The target is a GIY-YIG nuclease family protein from Alcaligenes. Its site combines a stretch of strand, where arginines lie among valines and accessible backbone groups, with a neighbouring helix that presents a tyrosine and a lysine.

Target sequence: MMVTYIYVYKLNNDCYYVGQTASPYKRYAQHEKGEGAVWTRLHGGAVLVECNRRVVKNKEEADAAENIKTLQLMQRYGWKNVRGGWFCNVDEVLTEKGLRHHKVFDLVSTPSKMQSAPPRL

Starting antibody Fv: VH: QVQLQQSGAELVRPGTSVKISCKASGYTFTDYLMGWVKQRPGHGLEWIGDIDPLNGLVNYNEKFKGKATLTADTSSSTAYMQLSSLTSEDSAVYFCATGQIGLEYWGQGTTLTVSS VL: DIQMTQSSSSFSVSLGDRTTITCKASEDVELELAWFQQKPGNAPRLLISGASILQTGVPSRFSGSGSGKDYTLSITSLQTEDVATYYCQQESGLPWTFGGGTKLEIK

Folding the sequences together gives this model.
Amino acid sequence: MMVTYIYVYKLNNDCYYVGQTASPYKRYAQHEKGEGAVWTRLHGGAVLVECNRRVVKNKEEADAAENIKTLQLMQRYGWKNVRGGWFCNVDEVLTEKGLRHHKVFDLVSTPSKMQSAPPRL
Amino acid sequence: QVQLQQSGAELVRPGTSVKISCKASGYTFTDYLMGWVKQRPGHGLEWIGDIDPLNGLVNYNEKFKGKATLTADTSSSTAYMQLSSLTSEDSAVYFCATGQIGLEYWGQGTTLTVSS
Amino acid sequence: DIQMTQSSSSFSVSLGDRTTITCKASEDVELELAWFQQKPGNAPRLLISGASILQTGVPSRFSGSGSGKDYTLSITSLQTEDVATYYCQQESGLPWTFGGGTKLEIK
């Protein structure tokens, strides 16, 4: 058994980033130094809006939890505005290709929610 | 207004079992892990384990494997800790605690006295 | 297991003074450190997470600092309600572990 943290940054332009870490406060310090993901540096203005601690059996389940959160946010805020997990390429064409490869594009492309930003943590 | 309400004090004999409850309100029960902490004079605070109510998985402190069993009932938003094969070393105050990242909200504590 | 050592088990302080409580880990805990306050008969109260992040509702006279293995909790302008036992806790490596506690008393 292991513990993982699934975290969400709200960025400028109503964009979001989903990540996972075993050390959330160390990871936060890395983001403050500009050592975070390309998506977070591209949009800037990162504010931690969600961080959930989960018990998982192994790294594969930790990765699955990160991907599930990413898809949930893509469905809520639009897939073009969210990156994380397996879908972390900043390029929209490559991200769409990845979503189609994993057979989840229809799931995240149905426009059910045009959203304002969630509250800060 | 997150609140954790624990069951009342217990006075029990050695060799028996006890089940302590922790009823949560004011937040979505499956969003946070539920942790359990033992406190005895002279031994400080000891982490027993965390349960994830979303999936029922538990991380145990190795010292408490076989002693403690953590469960959660999502329909009642209640976490449980069962302590088995009780000895005088199990006499303590037991807390449940939860929070987004750490142990932010605590129950009031449950005093367990194991007496022959 | 990561051992958390609070070198002073207790000490006396005057009201209004600045107080510093230390916590040393047996290994680098990478800022994954919390401070708790506990008064007799009560549950612990989380004061600081991530070594330095003050929790909502905790007075600004409390602060935390440190990195690696060495961490401190500071209380400026000590008040009567700050008389308590203070514990550090690491969440860097399982099992999570607490320091032995430091009790503050009024002179």

All structures and binding changes here are a model's predictions, not measurements. Numbering is sequential along each chain. Antibody residues are marked heavy or light, and unmarked residues belong to the target.

At the outset, the heavy chain covers the strand. Heavy D50 and heavy D52 form salt bridges with R53 and R54 respectively, while heavy L33 and heavy L57 rest against V55. The light chain meets the helix at Y25 and K26. This design is the first incumbent, the running best on which each mutant is built and against which it is judged.

Heavy Q100E + light E32L ranks far lower. In the incumbent, heavy Q100 in CDR-H3 hydrogen-bonds to the backbone of C51, and light E32 in CDR-L1 to that of Y25 and K26. Leucine cannot make such side-chain bonds, and glutamate lacks glutamine's donor group. The model cannot place the mutant reliably, however, and either substitution could be responsible.

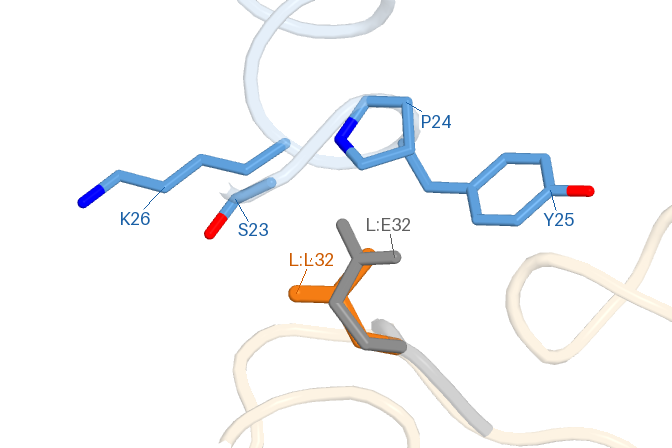
Light E32L laid onto the incumbent's pose near S23, P24, Y25 and K26, with the old side chain gray, the new one orange and target residues blue. Only one of the repeated predictions is pictured each time, with dashes for its possible hydrogen bonds; the text follows the consensus of the predictions, so the two can differ.

Heavy D52V + heavy I101L is predicted to bind much worse. Valine removes the CDR-H2 carboxylate that pairs with R54 and bonds to the V55 backbone, while leucine reshapes a CDR-H3 side chain lying against Y25 and C51. Losing the polar contacts is a plausible cost, but no dependable pose emerges and the two effects cannot be separated.

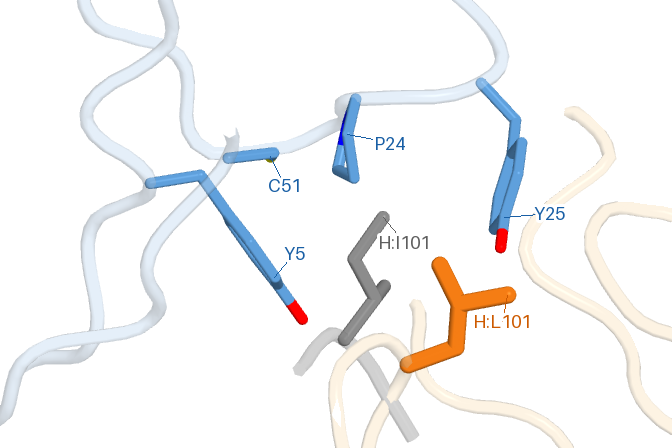
Heavy I101L laid onto the incumbent's pose, with Y5, P24, Y25 and C51.

With light E32V alone, the modelled interaction gets weaker. Glutamate lies along S23, P24 and Y25, whereas valine touches only Y25 and gives up the backbone bonds. The hydrogen bond from light S49 to Y25 also disappears. Free backbone NH groups at the start of a helix are natural partners for a carboxylate, which probably explains why a hydrocarbon serves less well.

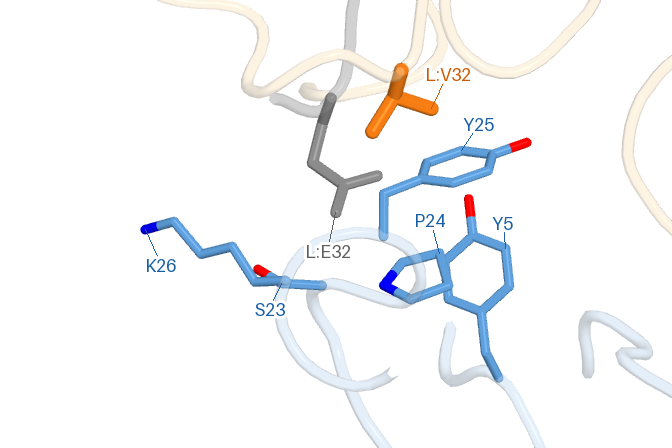
Light E32V beside Y5, S23, P24, Y25 and K26.

Heavy Q100W + light L31E ranks lower. A bulky indole replaces the amide that bonds to C51, and a charge replaces a CDR-L1 leucine that only grazes Y25 and A29. Either might be awkward to accommodate, but the mutant's placement is too uncertain to tell.

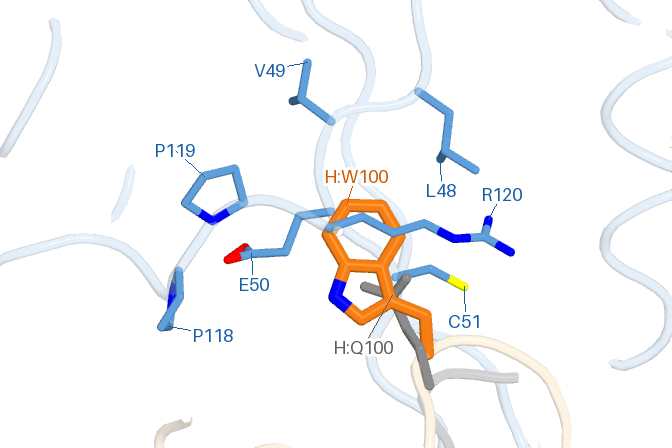
Heavy Q100W with L48, V49, E50, C51 and the stretch from P118 to R120.

Heavy Q100E by itself is far less likely to bind, by the model. Glutamate keeps nearly the same shape, but it cannot donate a hydrogen bond to the C51 backbone and would bring negative charge near E50. Without a trustworthy pose, that explanation is an inference. The substitution is nonetheless enough for a large loss without light E32L.

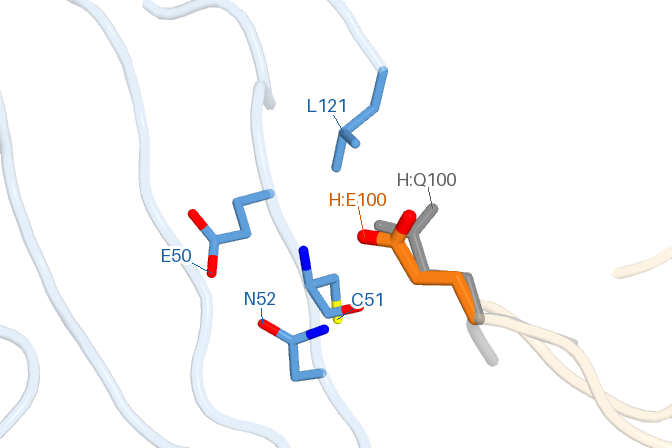
Heavy Q100E laid onto the incumbent's pose, with E50, C51, N52 and L121.

Heavy N55E is predicted to bind worse. This CDR-H2 asparagine hydrogen-bonds to the V55 backbone, while glutamate merely brushes R54. Heavy D52 also loses its bond to V55, and the backbones of heavy T30 and heavy D31 lose theirs to R54. The short amide seems to help keep a wider network aligned with the strand.

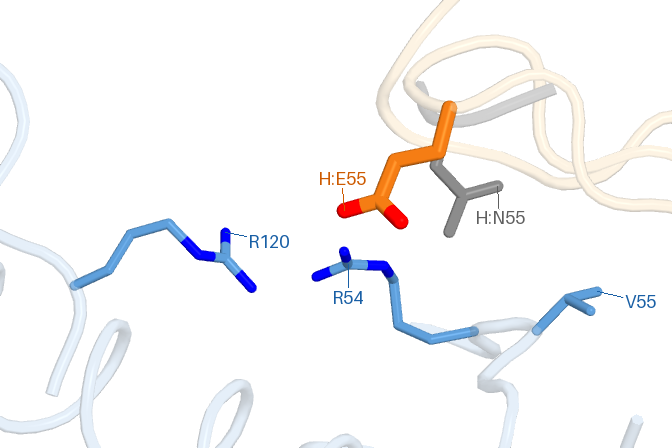
Heavy N55E with R54, V55 and R120.

Heavy L54F + light E91R ranks higher and becomes the incumbent. In CDR-H2, leucine's packing against R54 dwindles to a glancing touch from phenylalanine. In CDR-L3, the salt bridge to R53 is lost, and the new arginine finds no lasting target partner. Heavy N59 gains contact with V3 as light W96 loses it, and heavy Q100 leaves L121. These contacts do not explain the gain, and neither substitution can be credited alone.

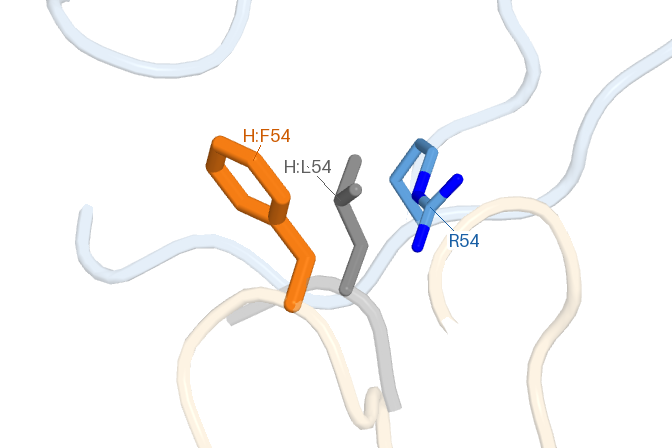
Heavy L54F beside R54.

For heavy L57I + light R91S, the modelled interaction gets weaker. Heavy L57 in CDR-H2 spans M1, V55, V56 and K57, but isoleucine reaches only M1 and V55. Neither residue at light 91 engages the target steadily. Elsewhere, heavy L33 parts from R54, heavy N59 from V3, and heavy Q100 loses its bond to C51. Branching nearer the backbone may cost reach along the strand, though the serine could also contribute.

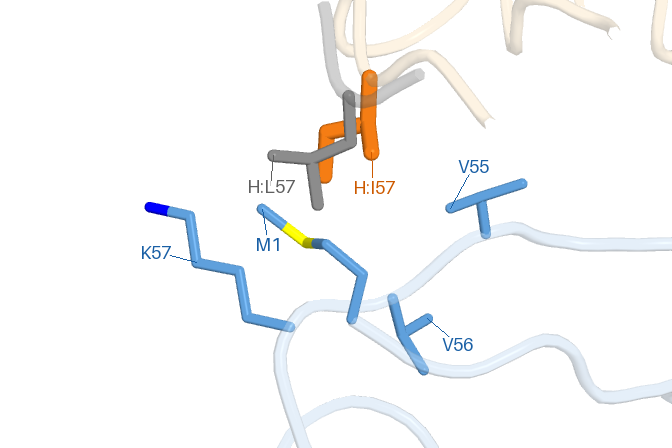
Heavy L57I with M1, V55, V56 and K57.

Heavy I101M is predicted to bind better and is carried forward with heavy L54F and light E91R. In the design it replaces, the isoleucine packs only against C51. Methionine keeps that contact and extends to Y5, P24 and Y25. Its long, flexible, unbranched side chain appears to suit the nonpolar surface between the strands and the helix.

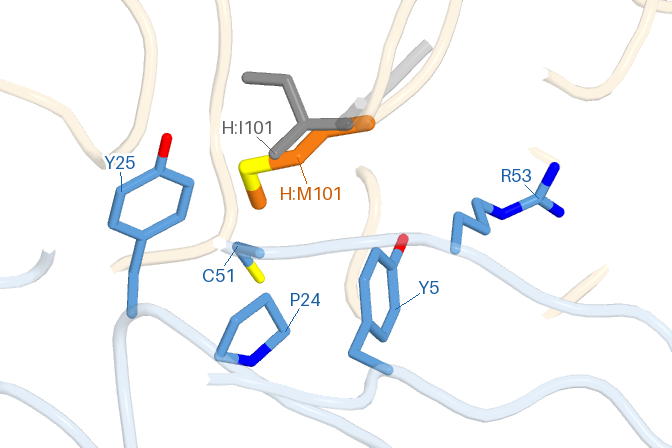
Heavy I101M among Y5, P24, Y25, C51 and R53.

Heavy N55T + light W96I ranks far below the new incumbent. Threonine preserves the hydrogen bond to the V55 backbone. Light W96 in CDR-L3, however, now lies against R53, which isoleucine scarcely reaches. The antibody shifts, and despite some new contacts, heavy M101 loses Y5 and P24. The contacts point toward the missing tryptophan, although this pair alone cannot establish the cause.

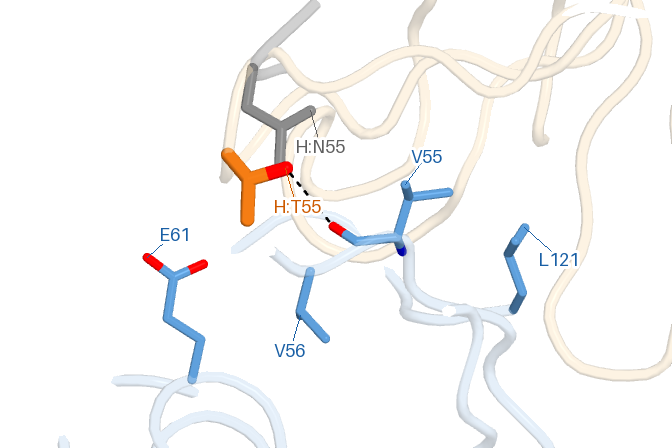
Heavy N55T with V55, V56, E61 and L121.

Light I53V leaves the modelled interaction about the same, and the incumbent stays. Both side chains rest against Y25 from CDR-L2, which suggests that isoleucine's extra carbon adds little to this contact.

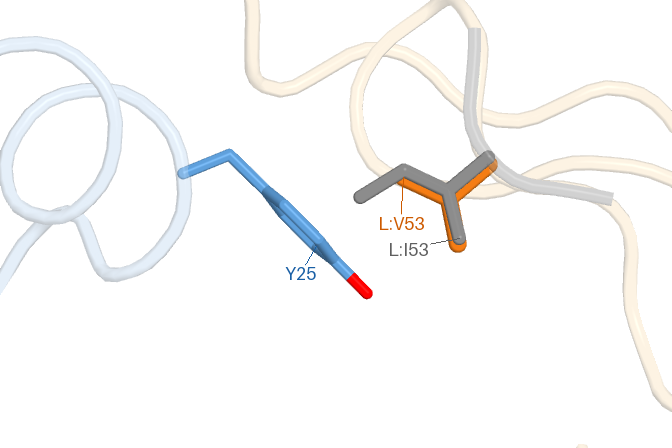
Light I53V beside Y25.

Heavy L33E + heavy Q100E is much less likely to bind, by the model. Heavy L33 in CDR-H1 covers R53, R54 and V55. Its replacement still touches both arginines, and it adds a salt bridge to R53 and a bond to the V55 backbone. Heavy E100 retains the main-chain bond to R53 that the incumbent's glutamine now makes, but its charge sits close to E50. Repulsion there, perhaps with the cost of burying heavy E33, apparently outweighs the new polar contacts.

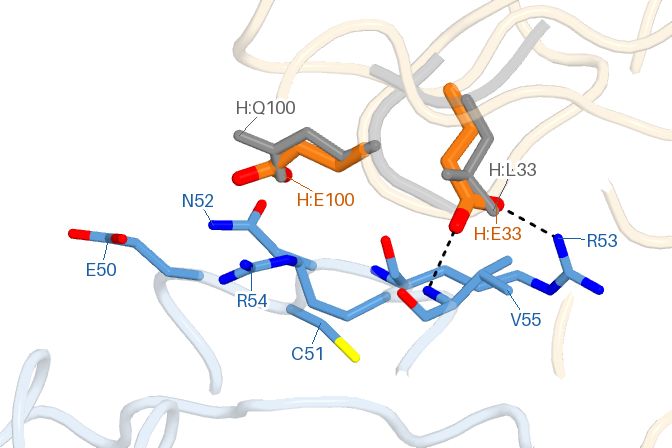
Heavy L33E and heavy Q100E along the stretch from E50 to V55.

With light W96I alone, the modelled interaction gets far weaker. Contact with R53 again fades and the pose moves. Heavy Q100 trades its main-chain bond with R53 for one with C51, and heavy M101 loses Y5 while gaining L48. A large loss therefore does not require heavy N55T. The broad indole probably supports the arginine and holds the antibody in register in a way that a small aliphatic group cannot.

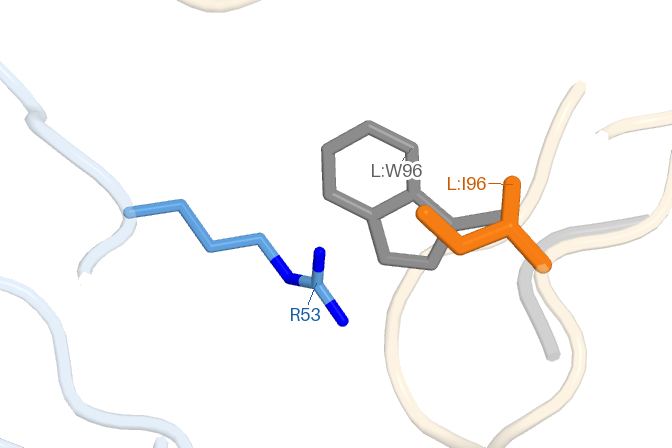
Light W96I beside R53, with the incumbent laid onto the mutant's pose.

Heavy Q100E + light W96I is predicted to bind far worse. Both original residues meet R53, one through its backbone and the other through its ring. The model finds no convincing arrangement for the mutant, so its contacts are unknown, but these individually unfavorable substitutions evidently do not compensate for each other.

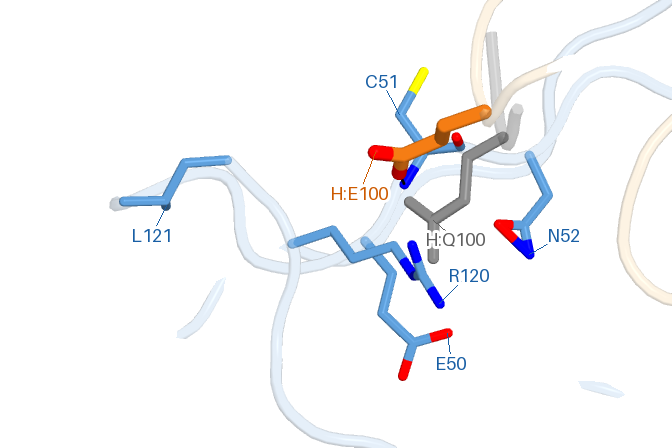
Heavy Q100E with E50, C51, N52, R120 and L121.

Heavy Q100E alone, now made in the incumbent carrying heavy M101, ranks far lower. Glutamate could in principle keep the main-chain bond to R53, so charge near E50 is the likelier difficulty, although the pose is unresolved. The predicted penalty persists across both backgrounds.

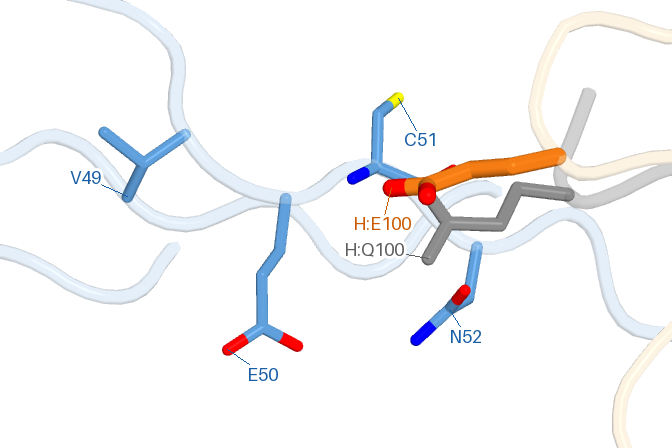
Heavy Q100E laid onto the incumbent's pose, with V49, E50, C51 and N52.

By the model, heavy F54Q + light L31Q is far less likely to bind. Heavy F54 has no persistent target contact in the incumbent, and light L31 only skims Y25 and A29. The mutant cannot be positioned with confidence, and such sparse contacts do not explain the loss. One or both hydrophobic residues may help shape their loops.

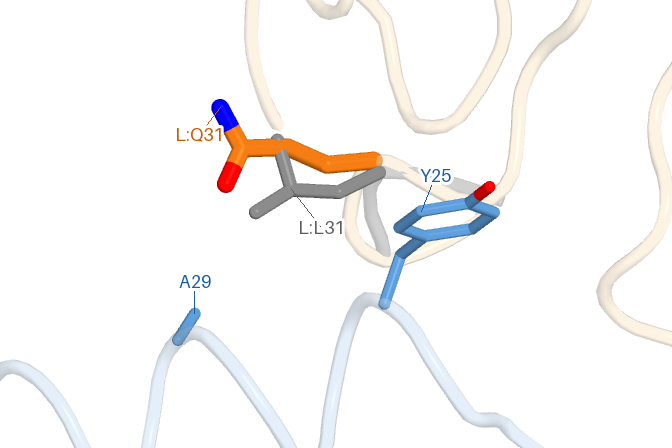
Light L31Q laid onto the incumbent's pose, with Y25 and A29.

Heavy N55A + light L31S ranks lower. Alanine forfeits the bond to the V55 backbone and makes no stable contact in its place. Serine keeps a faint touch on Y25 but no longer reaches A29. The missing hydrogen bond echoes heavy N55E and is a reasonable explanation, though the serine's share is unknown.

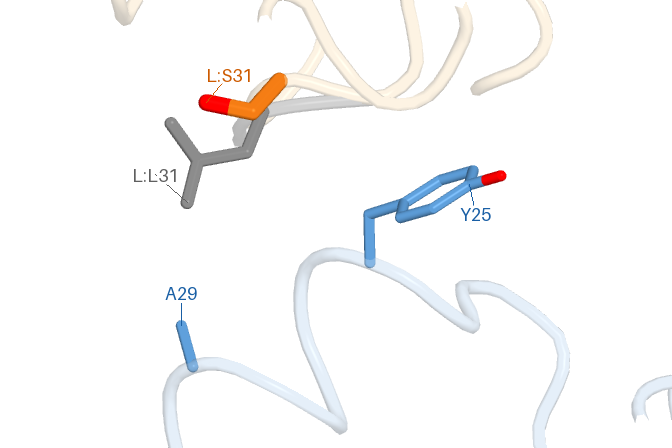
Light L31S beside Y25 and A29.

The best design overall is heavy L54F + heavy I101M + light E91R. It ranks far higher than the starting antibody, and its interface is predicted with confidence.

Final sequence: VH: QVQLQQSGAELVRPGTSVKISCKASGYTFTDYLMGWVKQRPGHGLEWIGDIDPFNGLVNYNEKFKGKATLTADTSSSTAYMQLSSLTSEDSAVYFCATGQMGLEYWGQGTTLTVSS VL: DIQMTQSSSSFSVSLGDRTTITCKASEDVELELAWFQQKPGNAPRLLISGASILQTGVPSRFSGSGSGKDYTLSITSLQTEDVATYYCQQRSGLPWTFGGGTKLEIK

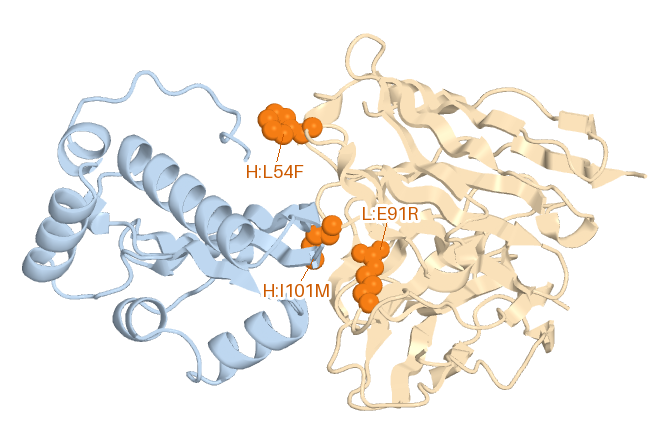
The whole final complex, with the target pale blue, the antibody pale orange and side chains that differ from the start as orange spheres.

The predictions favor a binder that holds both strand and helix and fills the space between them. Single substitutions give the clearest guidance: a flexible nonpolar methionine at heavy 101 for Y5, P24, Y25 and C51, a broad aromatic at light 96 against R53, and a neutral glutamine at heavy 100 near E50. They also favor side chains that bond to the target's backbone, with asparagine at heavy 55 for V55 and glutamate at light 32 for the start of the helix.

Around this core, the best design keeps leucines at heavy 33 and heavy 57 along the strand, and salt bridges from heavy D50 to R53 and from light E30 to K26. Light 53 accepts either isoleucine or valine against Y25. Heavy F54 and light R91 are favored as a pair, for reasons the contacts leave open.

The predictions argue against glutamate at heavy 100 or heavy 55, a small aliphatic residue at light 96, and a hydrocarbon at light 32. Polar replacements at light 31 also merit caution, although they appear only alongside other substitutions. Despite the site's arginines, every mutant that adds an acid ranks lower, so a charge has to suit its immediate neighbours on the target.